# Minibinder variants against a YybH family protein

The target was a YybH family protein from Sphingomonadales.

Target sequence: MSKFRNQTGRGFSDLYRKKLRRFDKLCGKSKRLVAFFATLALAACSPANDDPETSAEAAFADYVAALNNGDVEVAASIYDDADGFHWIERGAVQYASAAEAANSLKASLRSGGKAKMRTDNVHVAEMGTDSALVSAHFEYTMFDDADKALFSFDGWMTVGMVRRKNGWKIAGGQTGPGAAEQE

Starting binder sequence: MIYRIFLQEPDDNNEENEELVIVEADDFPDLFIKLVDLAREGKVDAEKRVRIELGSEEDAAYL

Co-folded model of the target and the binder:
Amino acid sequence: MSKFRNQTGRGFSDLYRKKLRRFDKLCGKSKRLVAFFATLALAACSPANDDPETSAEAAFADYVAALNNGDVEVAASIYDDADGFHWIERGAVQYASAAEAANSLKASLRSGGKAKMRTDNVHVAEMGTDSALVSAHFEYTMFDDADKALFSFDGWMTVGMVRRKNGWKIAGGQTGPGAAEQE
Amino acid sequence: MIYRIFLQEPDDNNEENEELVIVEADDFPDLFIKLVDLAREGKVDAEKRVRIELGSEEDAAYL
């Protein structure tokens, strides 16, 4: 947990009212009254600025986070269910539909280990307002129940993303080799 | 599907030193199930870097 959570709600309240407290930089550097901040937070939920639902990169990060939390329903909800979905692994089409990809995520829970994927070098190429290509280097590690690494490998993931009414979705993608190409 | 699993010491950049394990699996989740089993049997080593490629019909001779 955060070590300063209650500072958190904390405060900001004071000002000459000195008593009421003020603010410092929270939050950072947001210096609003508590009720006022709560009201602004609600107003700031405008749909156009919701990062996870307004950018391909945020949706890709949500997908990776869901995989890392074992939240297979959340991860699968980011697959686009339109015709034409394809997922390619190392040169072969693995899934020709979002439903097949979702079933594969569910099956992966039966591996007997705990998978973690770390990504870096994330690149986004926007291709108009409603589509983007996202690529990232990843490292995938399988751990046993005692958190000992069983195996690890890396690669590059590239996904096509499309913007739908309910957010950005992965319309298909592939992985390819990684470490052997570093030199 | 047939997969080539290359194992190499983390600080060795010479691809000729890679050890190769051939695994048959339906897809990546099935491959991961089998890799977990192989790691627990000591046949895949967590101390080595793993690289995964799709194999071919010729690799079936080594299953």
């Amino acid at each position: 947990m955060s070590k300063f959570r209650n500072q958190t709600g904390r405060g900001f309240s004071d000002l000459y009212r000195k008593k009421l407290r003020r603010f410092d930089k929270l939050c950072g550097k947001s210096k609003r009254l508590v009720a006022f901040f709560a009201t602004l937070a609600l107003a700031a939920c405008s749909p156009a600025n919701d990062d996870p639902e307004t950018s391909a990169e945020a949706a890709f990060a949500d997908y990776v986070a869901a995989l890392n939390n074992g939240d297979v329903e959340v991860a699968a909800s980011i697959y686009d269910d339109a015709d034409g979905f394809h997922w390619i692994e190392r040169g072969a089409v693995q899934y020709a539909s979002a439903a097949e990809a979702a079933n594969s995520l569910k099956a992966s829970l039966r591996s007997g280990g705990k998978a973690k994927m770390r990504t870096d070098n994330v690149h986004v190429a926007e291709m108009g307002t409603d589509s983007a290509l996202v690529s990232a280097h990843f490292e995938y590690t399988m751990f046993d129940d005692a958190d000992k690494a069983l195996f690890s490998f890396d690669g590059w993931m590239t996904v096509g993303m499309v913007r739908r009414k309910n957010g950005w979705k992965i319309a298909g993608g592939q992985t390819g080799p990684g470490a052997a190409e570093q030199e | 599907m047939i997969y080539r699993i290359f194992l190499q010491e983390p600080d060795d950049n010479n691809e000729e030193n890679e050890e190769l394990v051939i695994v048959e699996a339906d897809d990546f989740p099935d491959l991961f199930i089998k890799l977990v089993d192989l790691a627990r049997e000591g046949k895949v080593d967590a101390e080595k870097r793993v690289r995964i490629e799709l194999g071919s019909e010729e690799d079936a001779a080594y299953l």

All structures and binding effects described here were computed rather than measured.

## 1. Phe32Leu

In the starting design, which served as the first reference, Phe32 of the binder's first helix rested against target Tyr140, Phe151 and Phe153. With Phe32Leu installed, the design was predicted to be a superior binder, and it became the reference.

Leucine kept all three partners. The binder shifted, bringing its Val44 against target Phe151 and drawing its Pro29 away from target Ser104 and Ser108. A smaller aliphatic side chain may have fitted this aromatic cluster more easily than another ring.

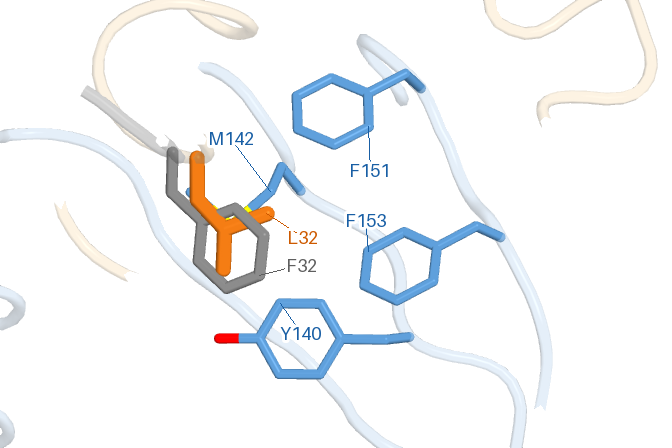
Phe32Leu, with the old side chain in gray, the new one in orange and target Tyr140, Met142, Phe151 and Phe153 in blue. Each close-up shows one of several predicted models, with close polar atoms joined by dashes; the text goes by what most predictions agree on, which may be fewer bonds.

## 2. Asn14Ser/Leu35Tyr

The binder's loop residue Asn14 had no consistent target contact, while Leu35, in the first helix, lay against target Phe151. Per the model, Asn14Ser/Leu35Tyr severely impaired recognition of the target, and the reference was retained.

The variant could not be placed on the target reliably, so its contacts were unknown. A bulky, more polar tyrosine crowding target Phe151 was a plausible cause, but neither mutation was tested alone.

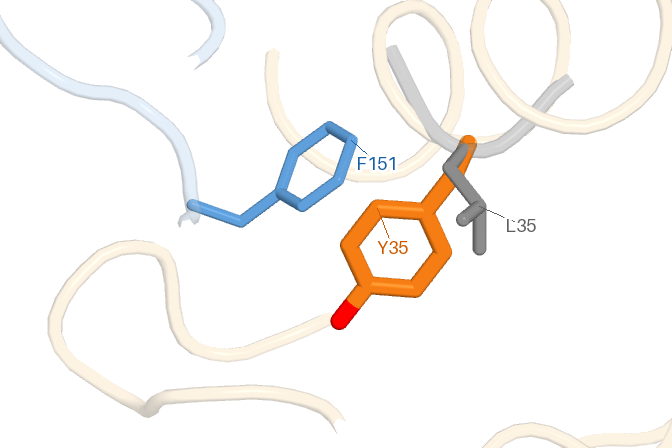
Leu35Tyr beside target Phe151.

## 3. Asp45Thr

Asp45, in a binder loop, only grazed target Leu150. On this prediction, Asp45Thr made binding stronger, and the mutation was carried forward.

Threonine brushed both Leu150 and Phe151 of the target. Such faint contacts explained little, although removing a negative charge beside two hydrophobic side chains may have helped.

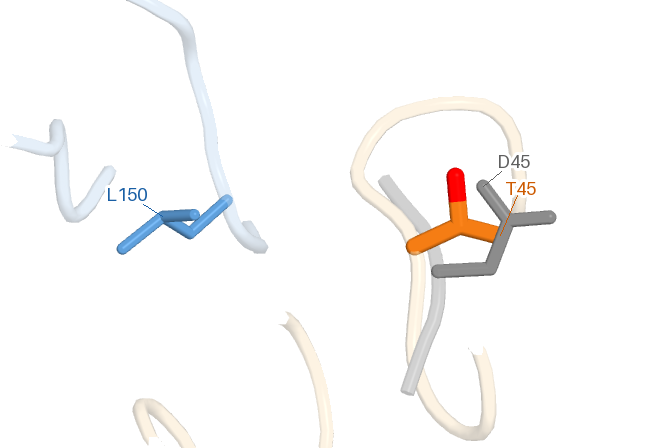
Asp45Thr next to target Leu150.

## 4. Val50Met

This mutation concerned the binder's third strand, where Val50 sat against target Phe153. Val50Met helped predicted binding, and the variant became the reference.

Methionine reached target Phe151 as well as Phe153, while the binder moved and its Val44 no longer packed against Phe151. The longer, flexible side chain probably covered the two rings better than valine could.

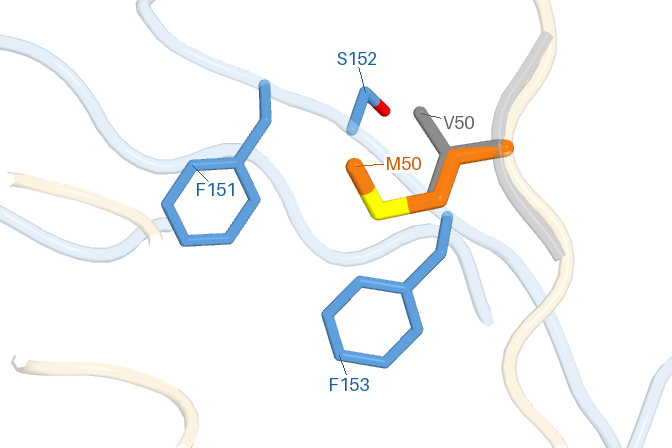
Val50Met with target Phe151, Ser152 and Phe153, the previous binder superimposed on the new pose.

## 5. Val44Tyr

In the reference, the binder's loop residue Val44 made only light contact with target Leu150 and Phe151. All told, the Val44Tyr variant was predicted to bind far more weakly, and it was dropped.

Tyr44 and binder Val36 both gained packing against target Phe151 in a shifted pose. However, binder Ala46 lost its contact with that ring and its backbone hydrogen bond to target Leu150, and binder Met1 left target Ala92. The large ring seemed to have pried the loop out of its backbone pairing, a loss the new packing did not repay.

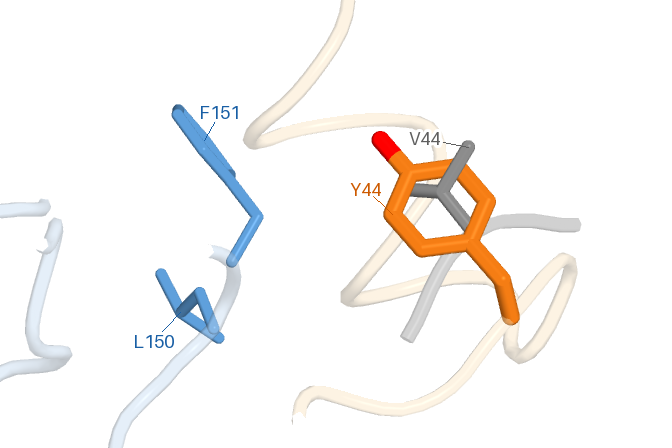
Val44Tyr with target Leu150 and Phe151, the previous binder overlaid on the new pose.

## 6. Asp27Glu

Asp27, in the loop before the binder's first helix, skimmed target Gln94. With Asp27Glu installed, the modelled binder proved about equivalent, so the reference stood.

Glutamate skimmed target Tyr95 instead. As the pose adjusted, binder Pro29 met target Ser104 and binder Ile33 met target Arg110, without evident benefit. Lengthening a lightly engaged side chain while keeping its charge apparently mattered little.

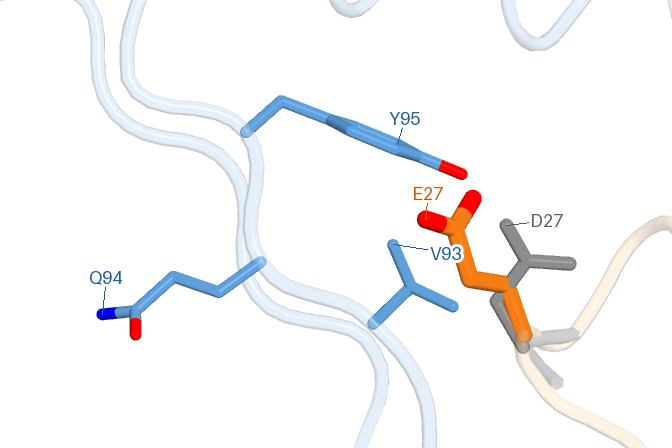
Asp27Glu near target Val93, Gln94 and Tyr95.

## 7. Arg40Gln

Arg40, in the binder's first helix, formed a hydrogen bond to the backbone of target Gly112. Per the model, Arg40Gln left recognition essentially intact, and it was not adopted.

The binder shifted, and glutamine found no lasting partner. The lost bond was probably worth little, as is common when water can replace a polar contact.

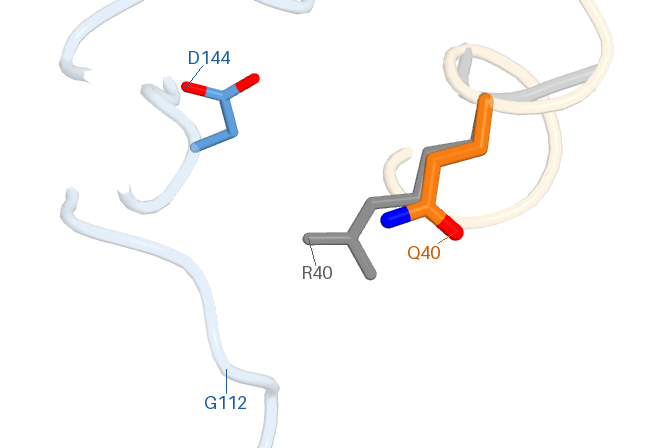
Arg40Gln with target Gly112 and Asp144.

## 8. Glu16Leu

Glu16 lay in a binder loop with no persistent target contact. On this prediction, Glu16Leu made no appreciable difference to binding, and the reference was kept.

Leucine also stayed unengaged despite a change in pose, suggesting that it had no hydrophobic surface to settle on.

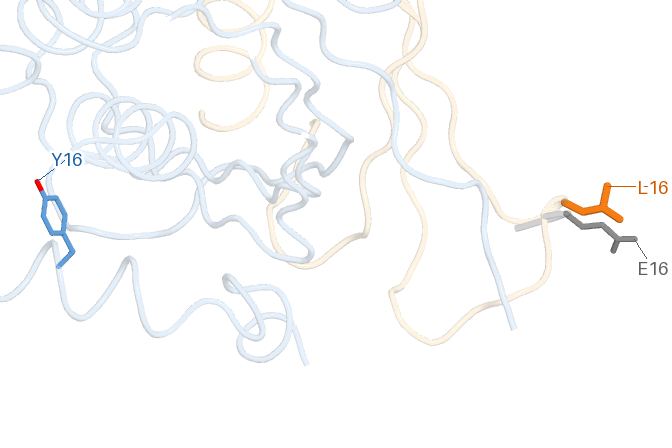
Binder mutation Glu16Leu with target Tyr16.

## 9. Glu16Asp

Here the same unengaged binder glutamate was shortened with its charge preserved. Glu16Asp scarcely changed predicted binding and was set aside.

The pose moved, but aspartate formed no stable contact. Together with the leucine variant, this suggested that neither charge nor length mattered much here.

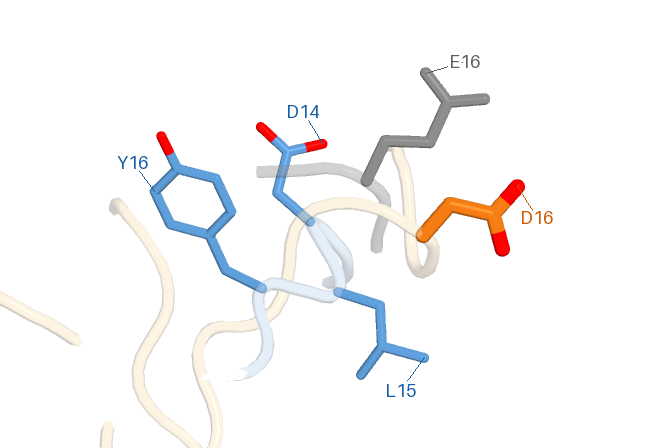
Binder mutation Glu16Asp with target Asp14, Leu15 and Tyr16.

## 10. Glu18Val

Glu18, another binder loop residue, had no regular partner on the target. All told, the Glu18Val variant was expected to bind about as well as the reference, which remained in place.

Valine gained no reliable contact in the altered pose, so the added hydrophobicity presumably went unused.

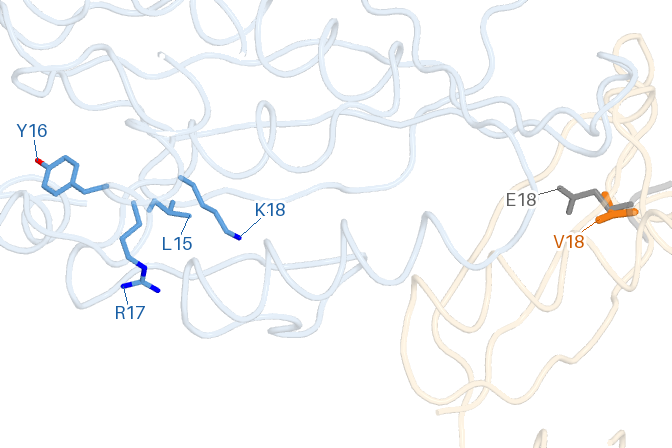
Binder mutation Glu18Val with target Leu15, Tyr16, Arg17 and Lys18.

## 11. Met50Trp

Met50, on the binder's third strand, spanned target Phe151 and Phe153. With Met50Trp installed, the design was predicted to be a far inferior binder, and methionine was retained.

Trp50 kept target Phe151 and gained a backbone-to-backbone hydrogen bond with target Ser152, but lost Phe153. The binder also moved, separating its Val36 from target Met142 and its Ile52 from target Arg90. Since methionine outranked both valine and tryptophan, the site seemed to reward flexible reach and to accommodate a broad, rigid ring poorly.

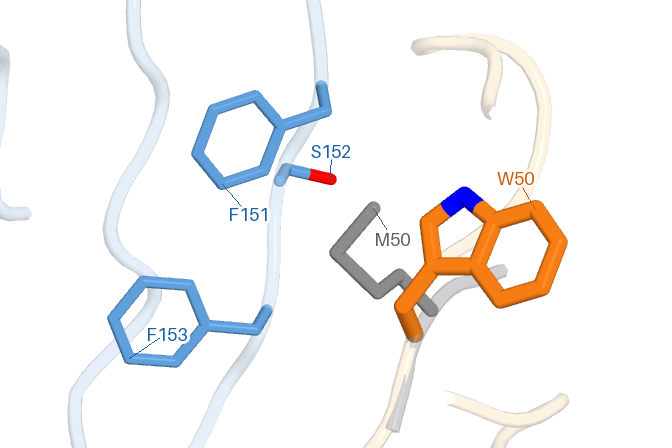
Met50Trp beside target Phe151, Ser152 and Phe153.

## 12. Asn13Asp

The binder's loop residue Asn13 made no sustained contact with the target. Per the model, Asn13Asp left recognition much as it was, and it was not carried forward.

The pose changed, but aspartate likewise stayed free, so its new charge probably had little to act on.

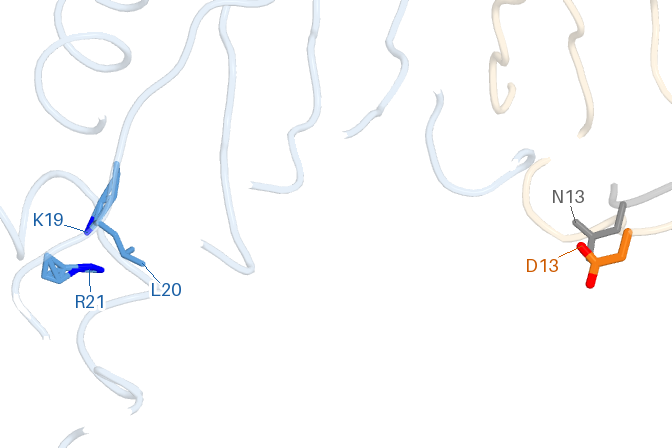
Asn13Asp with target Lys19, Leu20 and Arg21.

## 13. Leu20Gln

Leu20, on the binder's second strand, had no stable target contact. On this prediction, Leu20Gln left binding about the same, and the reference stood.

Glutamine did not engage the target either. The binder shifted and its Ile52 lost contact with target Arg90, which suggested that this contact was dispensable.

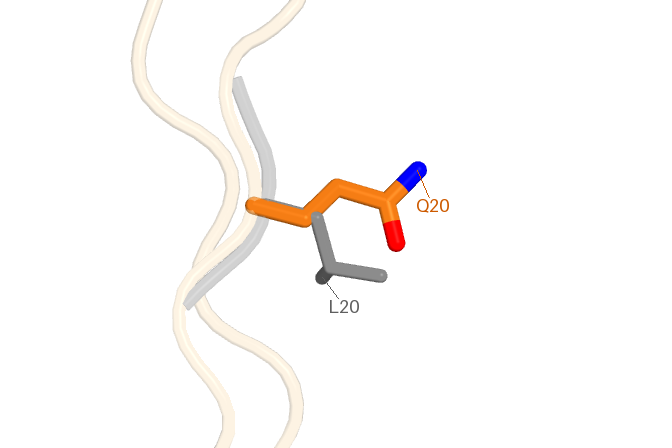
Leu20Gln, with the previous binder overlaid on the new pose and no target residue near enough to draw.

## 14. Tyr3Trp/Arg51Glu

Tyr3, on the binder's first strand, lightly touched target Gln94, while Arg51, on its third strand, had no consistent target partner. Tyr3Trp/Arg51Glu helped predicted binding, and both mutations entered the reference.

Trp3 grazed target Glu89 and Arg90, and Glu51 remained unengaged. In the new pose, binder Pro29 regained target Ser104 and Ser108, while binder Phe28 and Ile52 lost their packing against target Arg90. Reseating of the binder or its altered charge may have contributed, but the contacts gave no clear explanation and neither mutation was isolated.

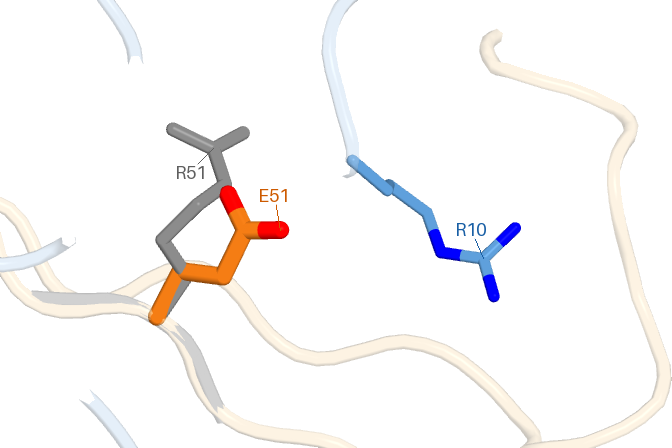
Arg51Glu with target Arg10, the previous binder superimposed on the new pose.

## 15. Pro29Gly

Pro29, near the start of the binder's first helix, rested on target Ser104 and Ser108. All told, the Pro29Gly variant was predicted to bind more strongly, and it became the reference.

The Gly29 backbone formed a hydrogen bond to target Tyr95. Binder Asp27 also packed against Tyr95, and binder Trp3 and Phe28 against target Gln94. Replacing proline frees a backbone NH and removes bulk, which probably let this end of the helix settle against the target strand.

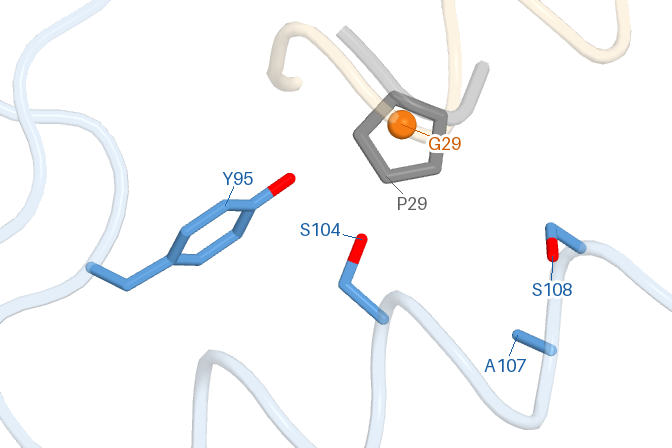
Pro29Gly among target Tyr95, Ser104, Ala107 and Ser108.

## The best-ranked design

The best design carried Tyr3Trp/Pro29Gly/Phe32Leu/Asp45Thr/Val50Met/Arg51Glu. It was predicted to bind far better than the starting design, with a confidently modelled interface.

Final sequence: MIWRIFLQEPDDNNEENEELVIVEADDFGDLLIKLVDLAREGKVTAEKRMEIELGSEEDAAYL

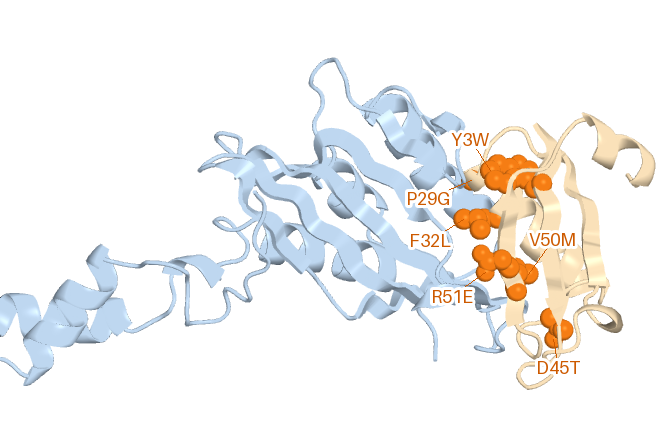
The final complex, with the target in pale blue, the binder in pale orange and side chains that differ from the start as orange spheres.

## What the predictions favored

The predictions favored aliphatic binder side chains on the target's hydrophobic patch of Tyr140, Met142, Leu150, Phe151 and Phe153. Binder Leu32, Leu35, Val36, Ala39, Met50 and Ile52 covered it, joined by the ring of Phe28. Leucine was preferred to phenylalanine at 32, methionine to valine or tryptophan at 50, and threonine to aspartate at nearby 45.

The favored design also made backbone hydrogen bonds from binder Ala46 to target Leu150, and from binder Phe28 and Gly29 to target Gln94 and Tyr95, with glycine preferred to proline at 29. Binder Trp3 and Glu51 were supported only as a pair, and the substitutions tried at 13, 16, 18, 20, 27 and 40 made little difference.

The main thing to avoid was added aromatic bulk around target Phe151. Tyrosine at binder position 44 and tryptophan at 50 were strongly disfavored despite making new contacts, and tyrosine at 35 was suspect, although it was tested only alongside Asn14Ser.